The target is a DUF1330 domain-containing protein from Bacteria, and the binder is a nanobody.

Target sequence: MTALIVIELTVKNGDKLKEYSAQTPAILKKFNGELLIKGKTSQLHDSANLSPAYDTMVVFQFPSKEDASAWYNSPEYQELLGLRDEAMSSTFKLLA

Starting nanobody sequence: EVQLVESGGGLVQAGGSLRLSCVASGISISDNVMAWYRQPPGNERDWVATIVGSRTYYADSVKGRFTVSRDNAKNTLYLQMNSLEPEDTATYYCWDSKAKIWGQGTLVTVSS

Here is the predicted structure of the unmutated complex.
Amino acid sequence: MTALIVIELTVKNGDKLKEYSAQTPAILKKFNGELLIKGKTSQLHDSANLSPAYDTMVVFQFPSKEDASAWYNSPEYQELLGLRDEAMSSTFKLLA
Amino acid sequence: EVQLVESGGGLVQAGGSLRLSCVASGISISDNVMAWYRQPPGNERDWVATIVGSRTYYADSVKGRFTVSRDNAKNTLYLQMNSLEPEDTATYYCWDSKAKIWGQGTLVTVSS
Repeated sequence: MTALIVIELTVKNGDKLKEYSAQTPAILKKFNGELLIKGKTSQLHDSANLSPAYDTMVVFQFPSKEDASAWYNSPEYQELLGLRDEAMSSTFKLLA
Repeated sequence: EVQLVESGGGLVQAGGSLRLSCVASGISISDNVMAWYRQPPGNERDWVATIVGSRTYYADSVKGRFTVSRDNAKNTLYLQMNSLEPEDTATYYCWDSKAKIWGQGTLVTVSS
């Protein structure tokens, strides 16, 4: 079964985002992941105002949840978490 | 006191085989994402193989020649290396995603 990593984010630092984004495509490819969709979001409803006001969504597709887990937990990707947190405010969810 | 200790490295002729072991202590490796990496002399550390549950993943340069496996009862990760080439010469490291730690490495030298 395919699996999705659903990312909601708002950019905090564009220069750090460039640095992060330069490194992530190669890591994604190692684990058979690919960009499915990226776009700006507008809030339609939030019943309890529970979500942060993210303005961007990115979805990566993987052939399996194991591929997605291998990617996220790789040392190459984990090494980027500090840079990621400087670049953006975000949440990552695995849909499988 | 969480440790990963690699062993099984050594000198081998091209075309030969070696089996590397990575024994974990202070942590269970069951169901962890674990990986083997290698660092050729004077180069960066390169990905070799990853295991997630029962699924395995390999760098293109080692597909069909190397096999990663895990023995939960012995808390040990293995790398079976067959058809070794001089380009496989490197220090081999195991990595555990839960503890986010590396082992000390074991040197594999493949002679022509």

No binding measurement stands behind anything that follows: the structures and the outcomes are all computed predictions.

The first round tried G53E and Y57W together, both in CDR2 of the nanobody (residues are counted straight along each chain). Scored as a pair. Predicted verdict: loss, of plain size, so the starting design stayed the working design. Gly53 had made no steady contact with the target. Tyr57 had done a good deal: it packed against the target's Glu66 and Asp67 and hydrogen-bonded to Asp67, both to its side chain and to its backbone. With the mutations in place, the model could not settle on a reliable arrangement of the two chains, so no new contacts can be read. The larger, less polar tryptophan may have fitted poorly here, but the round could not separate it from the new glutamate.

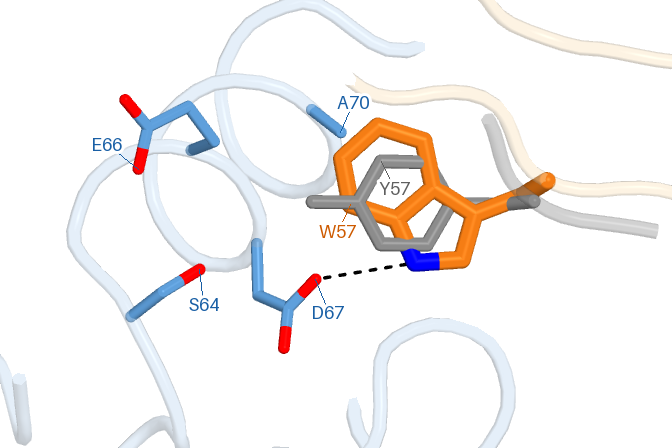
Close-up of Y57W, with the old side chain in gray, the new one in orange and the target's Ser64, Glu66, Asp67 and Ala70 in blue. In every panel, a dashed line is a polar contact in that particular model; the discussion ignores those that don't recur across predictions.

The next round kept Tyr57 and combined G53E with R55K, again in CDR2. Our model suggested that the pair enhances recognition of the target, a plain predicted gain, and both mutations were carried forward. Arg55 had packed on the target's Glu66. Lys55 kept that packing and added a salt bridge with Asp67 and a hydrogen bond to Ser64. Glu53, by contrast, put a negative charge near the target's Glu66, which is also negative. A plausible reading is that the lysine's new polar contacts outweighed that awkward pairing, though the two mutations were not tested apart.

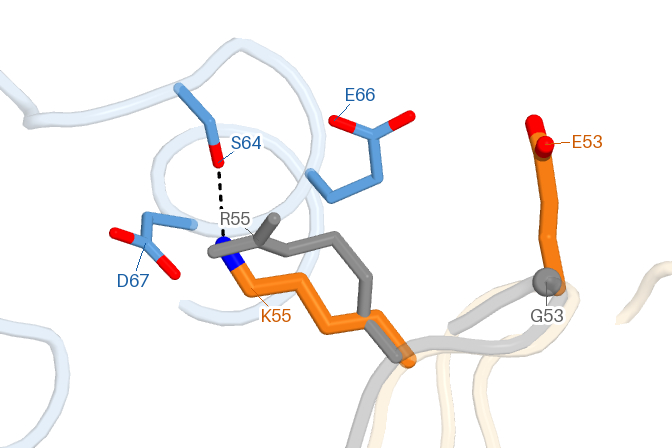
Close-up of R55K and G53E, with the target's Ser64, Glu66 and Asp67.

Then came V33Q in CDR1 with Y57E in CDR2. With the working design as the baseline, this pair was predicted to lower affinity for the target by a large margin, and it was set aside. Val33 had packed on the target's Asn73, while Tyr57 still packed on Asp67 and held its hydrogen bonds to that residue's side chain and backbone. Neither replacement had a contact that could be trusted in the new model. Y57E swapped an aromatic ring for a negative charge beside acidic Asp67, and repulsion there probably contributed. The share owed to V33Q is unknown.

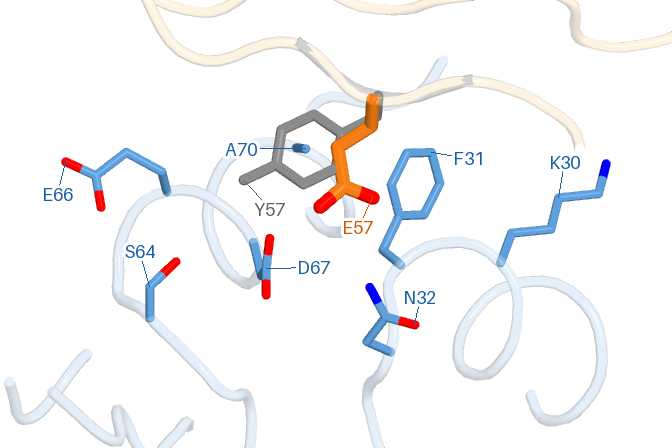
Close-up of Y57E, laid onto the earlier design's pose, with the target's Phe31, Glu66, Asp67 and Ala70 among the residues drawn.

Attention moved to CDR3 with W95Y and K100Y. Scored together. Predicted verdict: a large loss, and the working design was unchanged. Trp95 had packed on the target's Pro75, and Lys100 had hydrogen-bonded to Gln78. The model gave no dependable placement for either tyrosine. Tyrosine is aromatic but smaller than tryptophan, so reduced cover over Pro75 is one possible cause. Losing the lysine is another, and the round did not distinguish them.

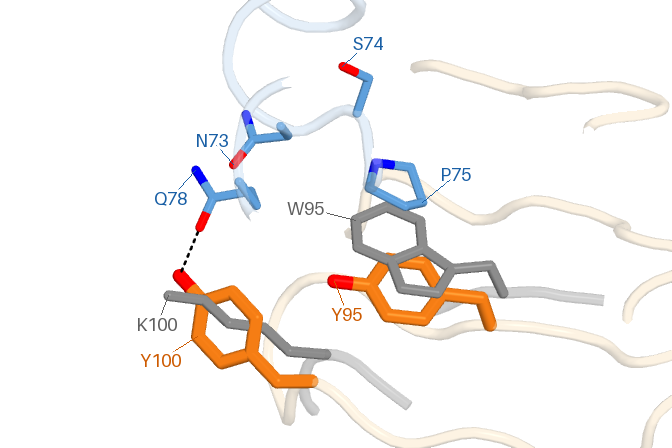
Close-up of W95Y and K100Y, with the target's Asn73, Ser74, Pro75 and Gln78.

Y57W now returned, this time with V52G, its CDR2 neighbor across the same patch of target. Our model suggested that this pair strongly enhances recognition of the target, and the large predicted gain made it the new working design. Val52 had packed on Glu66 and Ala70; Gly52 had only a marginal contact with Glu66. Trp57 made up the difference, packing on Phe31, Glu66, Asp67 and Ala70 while keeping a hydrogen bond to Asp67's side chain. Ser54 gained hydrogen bonds to Glu66 from both its side chain and its backbone, and Val33 now packed on Ala70. Lys55 gave up its hydrogen bond to Ser64. Perhaps the small glycine made room for the bulky tryptophan. That would fit the earlier failure of Y57W beside Val52, although residue 55 also differed between the two rounds.

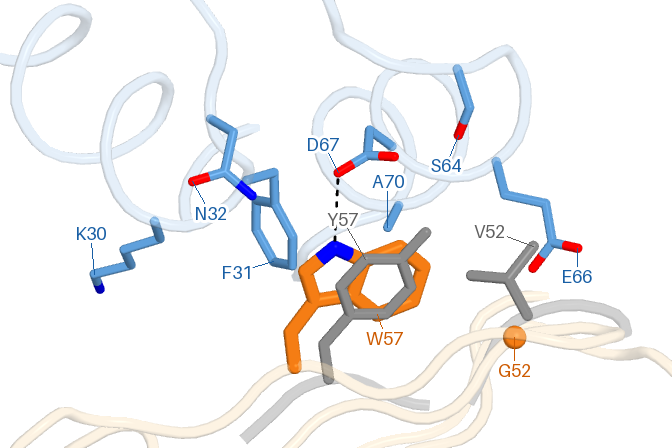
Close-up of Y57W and V52G, with the target's Phe31, Glu66, Asp67 and Ala70 among the residues drawn.

Two lysines were tried next: V33K in CDR1 and S54K in CDR2. Against the working design, the pair was predicted to lower affinity for the target greatly, and neither was kept. Val33 had packed on Ala70, and Ser54 had hydrogen-bonded to Glu66 through side chain and backbone. The new model fixed no reliable contacts for the lysines. Since a lysine near Glu66 should be attractive on charge alone, the charge does not explain the loss; the greater length of the side chains may have been the trouble.

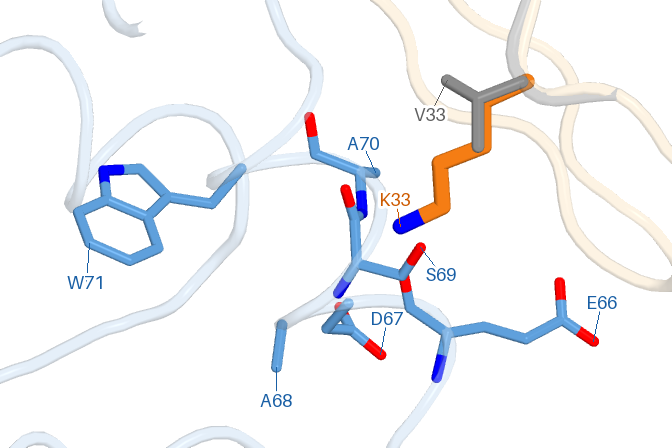
Close-up of V33K, laid onto the earlier design's pose, with the target's Glu66, Ser69 and Ala70 among the residues drawn.

The following round trimmed two CDR2 side chains, with T50A and S54G. Scored as a pair. Predicted verdict: a large loss, so both residues were restored. Thr50 had packed on the target's Phe31, and Ser54 had held its two kinds of hydrogen bond to Glu66. Once they were changed, the complex was no longer modelled with any certainty. Glycine has no side chain to offer Glu66, which probably hurt, but T50A also removed bulk near Phe31 and may have shared in the loss.

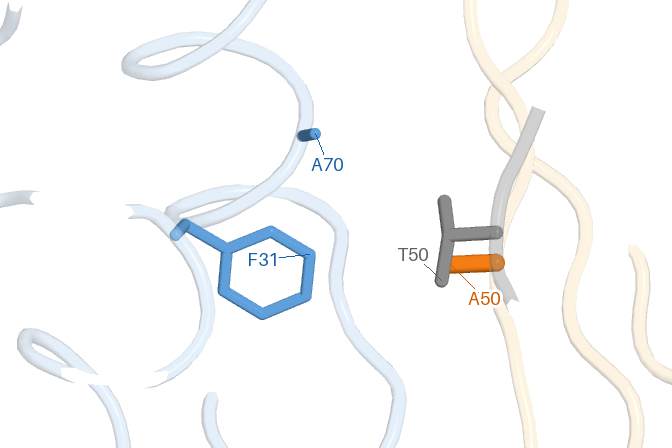
Close-up of T50A, with the target's Phe31 and Ala70.

Ser54 was changed again, to phenylalanine (S54F), along with S97N in CDR3. Our model suggested that the two together severely hinder recognition of the target, and the working design stood. Before the change, Ser54 hydrogen-bonded to Glu66 and Ser97 packed on Asn73. Afterwards, neither new residue could be placed with assurance. A large nonpolar ring cannot replace the serine's side-chain hydrogen bond to a charged glutamate, which is a likely part of the problem. What S97N did by itself remained open.

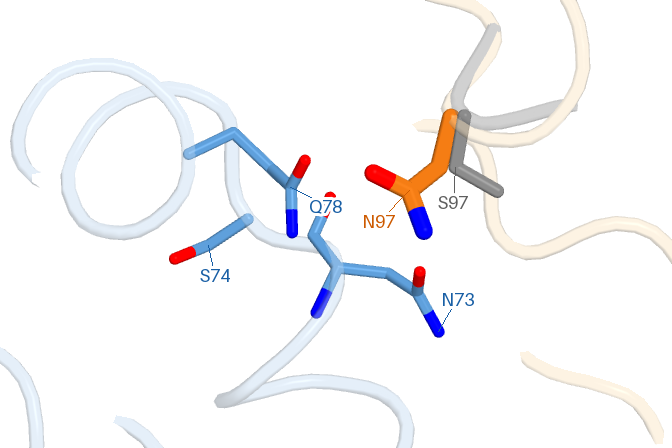
Close-up of S97N, laid onto the earlier design's pose, with the target's Asn73, Ser74 and Gln78.

T50H and S54I came next, both in CDR2. Relative to the working design, they were predicted to lower affinity for the target by a wide margin, and they were dropped. Thr50's packing on Phe31 and Ser54's hydrogen bonds to Glu66 were the contacts at stake, and the new model preserved neither with any confidence. Isoleucine, like phenylalanine, has no polar group for Glu66. Histidine is bulkier than threonine and may have crowded Phe31, but the pairing hides its separate effect.

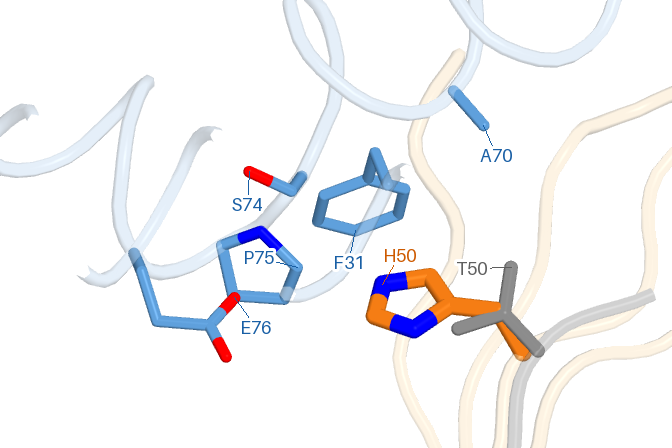
Close-up of T50H, with the target's Phe31, Ala70, Ser74, Pro75 and Glu76.

W57Y then put the original tyrosine back in CDR2, together with S97Q in CDR3. Scored in combination. Predicted verdict: a large loss, and Trp57 and Ser97 stayed. This time the contacts were readable. Tyr57 still packed on Phe31 and Asp67 and hydrogen-bonded to Asp67, but it no longer packed on Glu66 or Ala70. Gln97 packed on Asn73, just as the serine had. Elsewhere, Lys55 picked up contacts with Ser64 and Asp67, while Val33 lost Ala70 and Lys100 lost its hydrogen bond to Gln78. The smaller ring's reduced coverage is a reasonable partial explanation, though so large a drop is not fully accounted for by these contacts.

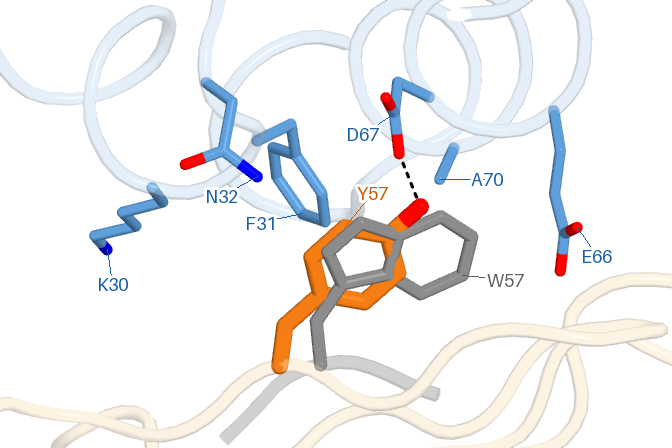
Close-up of W57Y, with the target's Phe31, Glu66, Asp67 and Ala70 among the residues drawn.

Next, E53I and S54T were made side by side in CDR2. Our model suggested that this pair does not noticeably affect recognition of the target, and with no predicted gain the working design was left alone. Glu53 had hydrogen-bonded to Glu66 through its backbone while its acidic side chain sat near that same residue. Ile53 kept the backbone bond and removed the like charge. Thr54 kept both the side-chain and the backbone hydrogen bonds of Ser54. Threonine carries a hydroxyl group, as serine does, which probably explains why this change at 54 was tolerated.

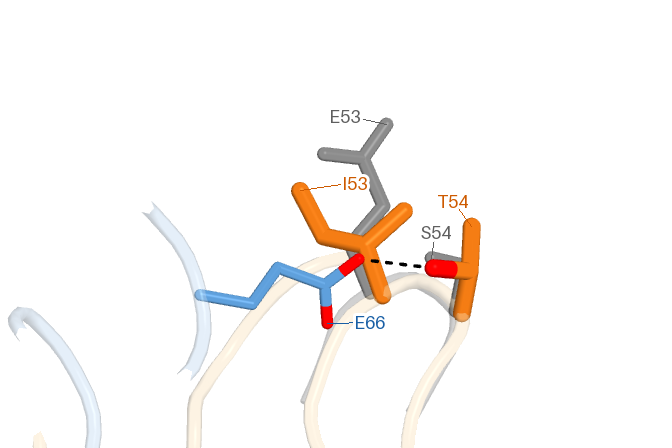
Close-up of S54T and E53I, with the target's Glu66.

Two tryptophans were replaced in the round after that: W57L in CDR2 and W95F in CDR3. With the working design as the baseline, the double change was predicted to lower affinity for the target drastically, so both tryptophans were retained. Trp57 had covered Phe31, Glu66, Asp67 and Ala70 and hydrogen-bonded to Asp67; Trp95 had packed on Pro75. No trustworthy contacts emerged for the replacements. Leucine is smaller, is not aromatic and cannot form the side-chain hydrogen bond, so a deficit at 57 is easy to imagine. The part played by W95F could not be isolated.

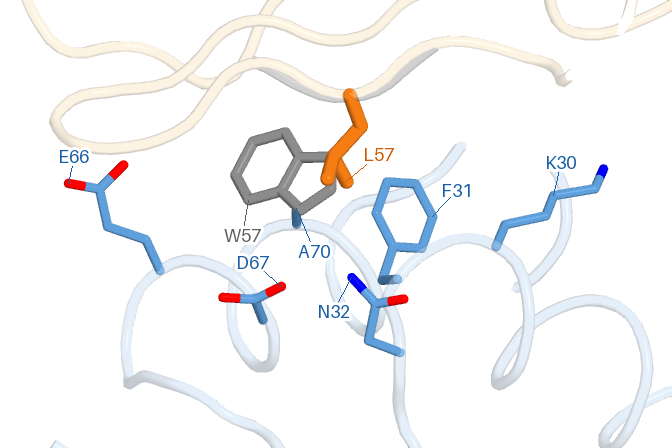
Close-up of W57L, laid onto the earlier design's pose, with the target's Phe31, Glu66, Asp67 and Ala70 among the residues drawn.

W57Y was tested a second time, now with V33T in CDR1. Scored together. Predicted verdict: a large loss, and neither mutation was adopted. Thr33 kept the valine's packing on Ala70 and added Asn73. Tyr57 kept Phe31, Asp67 and Ala70, along with the hydrogen bond to Asp67, but lost its packing on Glu66. Lys55 regained a hydrogen bond to Ser64. On paper this interface looked nearly intact, so the contacts explain little of the drop. The smaller size of tyrosine remains the best guess, and it fits both rounds with this mutation.

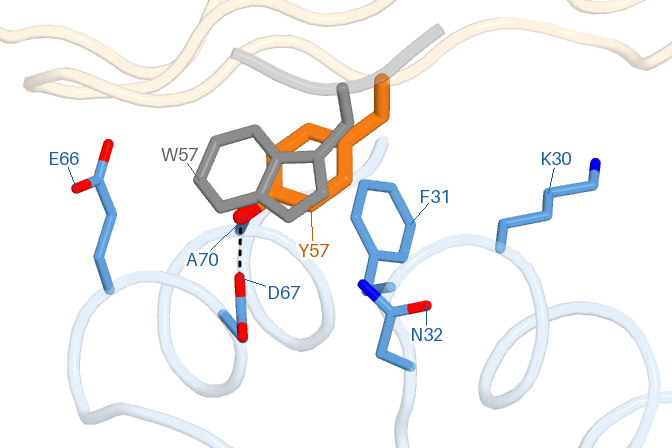
Close-up of W57Y, with the target's Phe31, Glu66, Asp67 and Ala70 among the residues drawn.

CDR1 was revisited with V33E and M34S. Our model suggested that the pair enhances recognition of the target, a plain predicted gain, and both became part of the working design. Val33 had offered only packing on Ala70. Glu33 kept that, packed on Ser69 as well, and hydrogen-bonded to Ser69 and Asn73. Residue 34 had no steady contact with the target before or after. The natural inference is that a polar side chain at 33 suited the polar Ser69 and Asn73, but M34S was never tested alone.

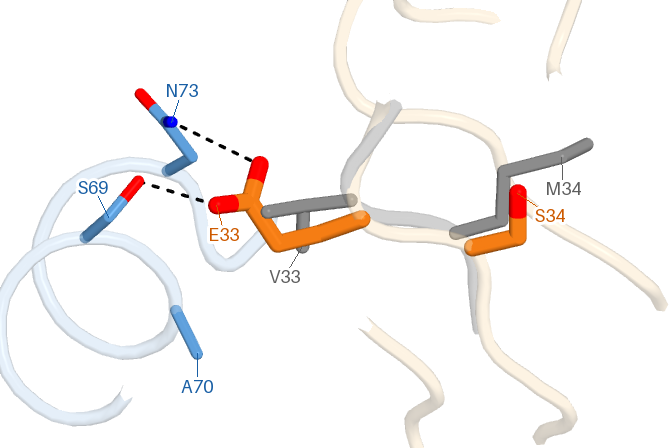
Close-up of V33E and M34S, with the target's Ser69, Ala70 and Asn73.

Position 57 came up again with W57F, joined by S97R in CDR3. Compared with the working design, the two were predicted to lower affinity for the target heavily, and they were discarded. The tryptophan's broad packing and its hydrogen bond to Asp67 were at risk, as was Ser97's packing on Asn73. The model could not define a dependable interface for the variant. Phenylalanine is aromatic but smaller, and it has no side-chain group to hydrogen-bond with Asp67, which may account for part of the loss. S97R may account for the rest.

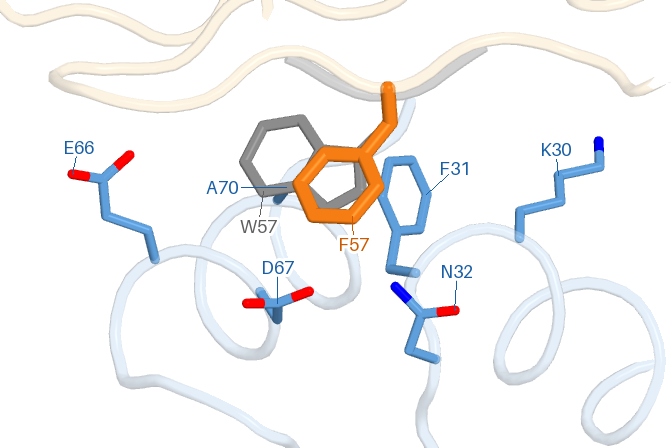
Close-up of W57F, laid onto the earlier design's pose, with the target's Phe31, Glu66, Asp67 and Ala70 among the residues drawn.

T50L and G52R followed, both in CDR2. Scored as a pair. Predicted verdict: a large loss, with no change to the working design. Thr50 had packed on Phe31, and Gly52 had just grazed Glu66. Neither replacement settled into a position worth interpreting. Arginine's charge should have suited Glu66, so its bulk, in a spot where glycine had accompanied Trp57, is the likelier difficulty. T50L could equally have contributed.

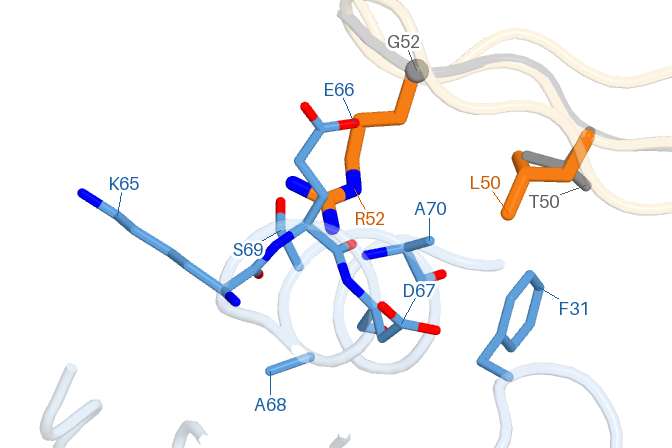
Close-up of T50L and G52R, laid onto the earlier design's pose, with the target's Phe31, Glu66, Asp67 and Ala70 among the residues drawn.

K55Q in CDR2 was then paired with S97A in CDR3. Our model suggested that they strongly hinder recognition of the target, and the working design kept its lysine and serine. Lys55 had packed on Glu66, hydrogen-bonded to it through its backbone, and formed a salt bridge with Asp67. Ser97 had packed on Asn73. The new model supported no firm contacts at either position. Glutamine is uncharged and cannot form that salt bridge, a probable weakness, although S97A was changed at the same time.

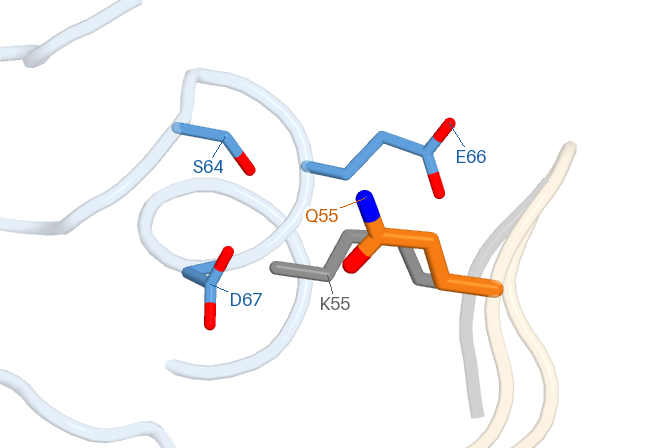
Close-up of K55Q, laid onto the earlier design's pose, with the target's Ser64, Glu66 and Asp67.

The best design overall was therefore the one carrying V33E, M34S, V52G, G53E, R55K and Y57W, predicted to be far better than the start.

Final nanobody sequence: EVQLVESGGGLVQAGGSLRLSCVASGISISDNESAWYRQPPGNERDWVATIGESKTWYADSVKGRFTVSRDNAKNTLYLQMNSLEPEDTATYYCWDSKAKIWGQGTLVTVSS

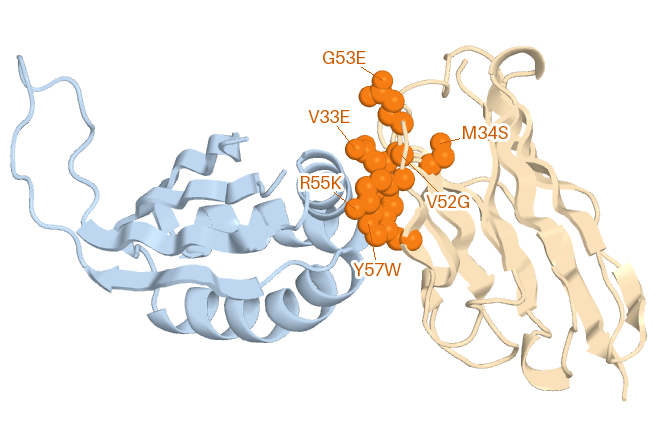
The whole final complex, with the target in pale blue, the binder in pale orange and the side chains that differ from the start as orange spheres.

What, then, did this target seem to want? The predictions favored a CDR2 built around its acidic pair, Glu66 and Asp67. Position 57 called for tryptophan, with glycine at 52 beside it; tyrosine, phenylalanine and leucine all fared much worse there once that pairing was in place. Position 55 favored lysine, whose positive charge answers Asp67. Position 54 favored a small side chain with a hydroxyl: serine and threonine held up, while glycine, lysine, phenylalanine and isoleucine appeared only in losing pairs. Position 53 was forgiving, since glutamate and isoleucine came out about level.

In CDR1, position 33 favored glutamate, facing Ser69 and Asn73. Glutamine, lysine and threonine each lost there, but always with a partner mutation, so being polar is not a proven recipe. Threonine at 50, against Phe31, and tryptophan at 95, against Pro75, were best left alone, as was serine at 97 near Asn73, with the same caution about paired changes. The framework residues Tyr37, Trp47 and Trp102 also touched the target in the final model and were never varied. The predictions advise against shrinking Trp57, adding bulk at 52, removing the hydroxyl at 54 or giving up the positive charge at 55.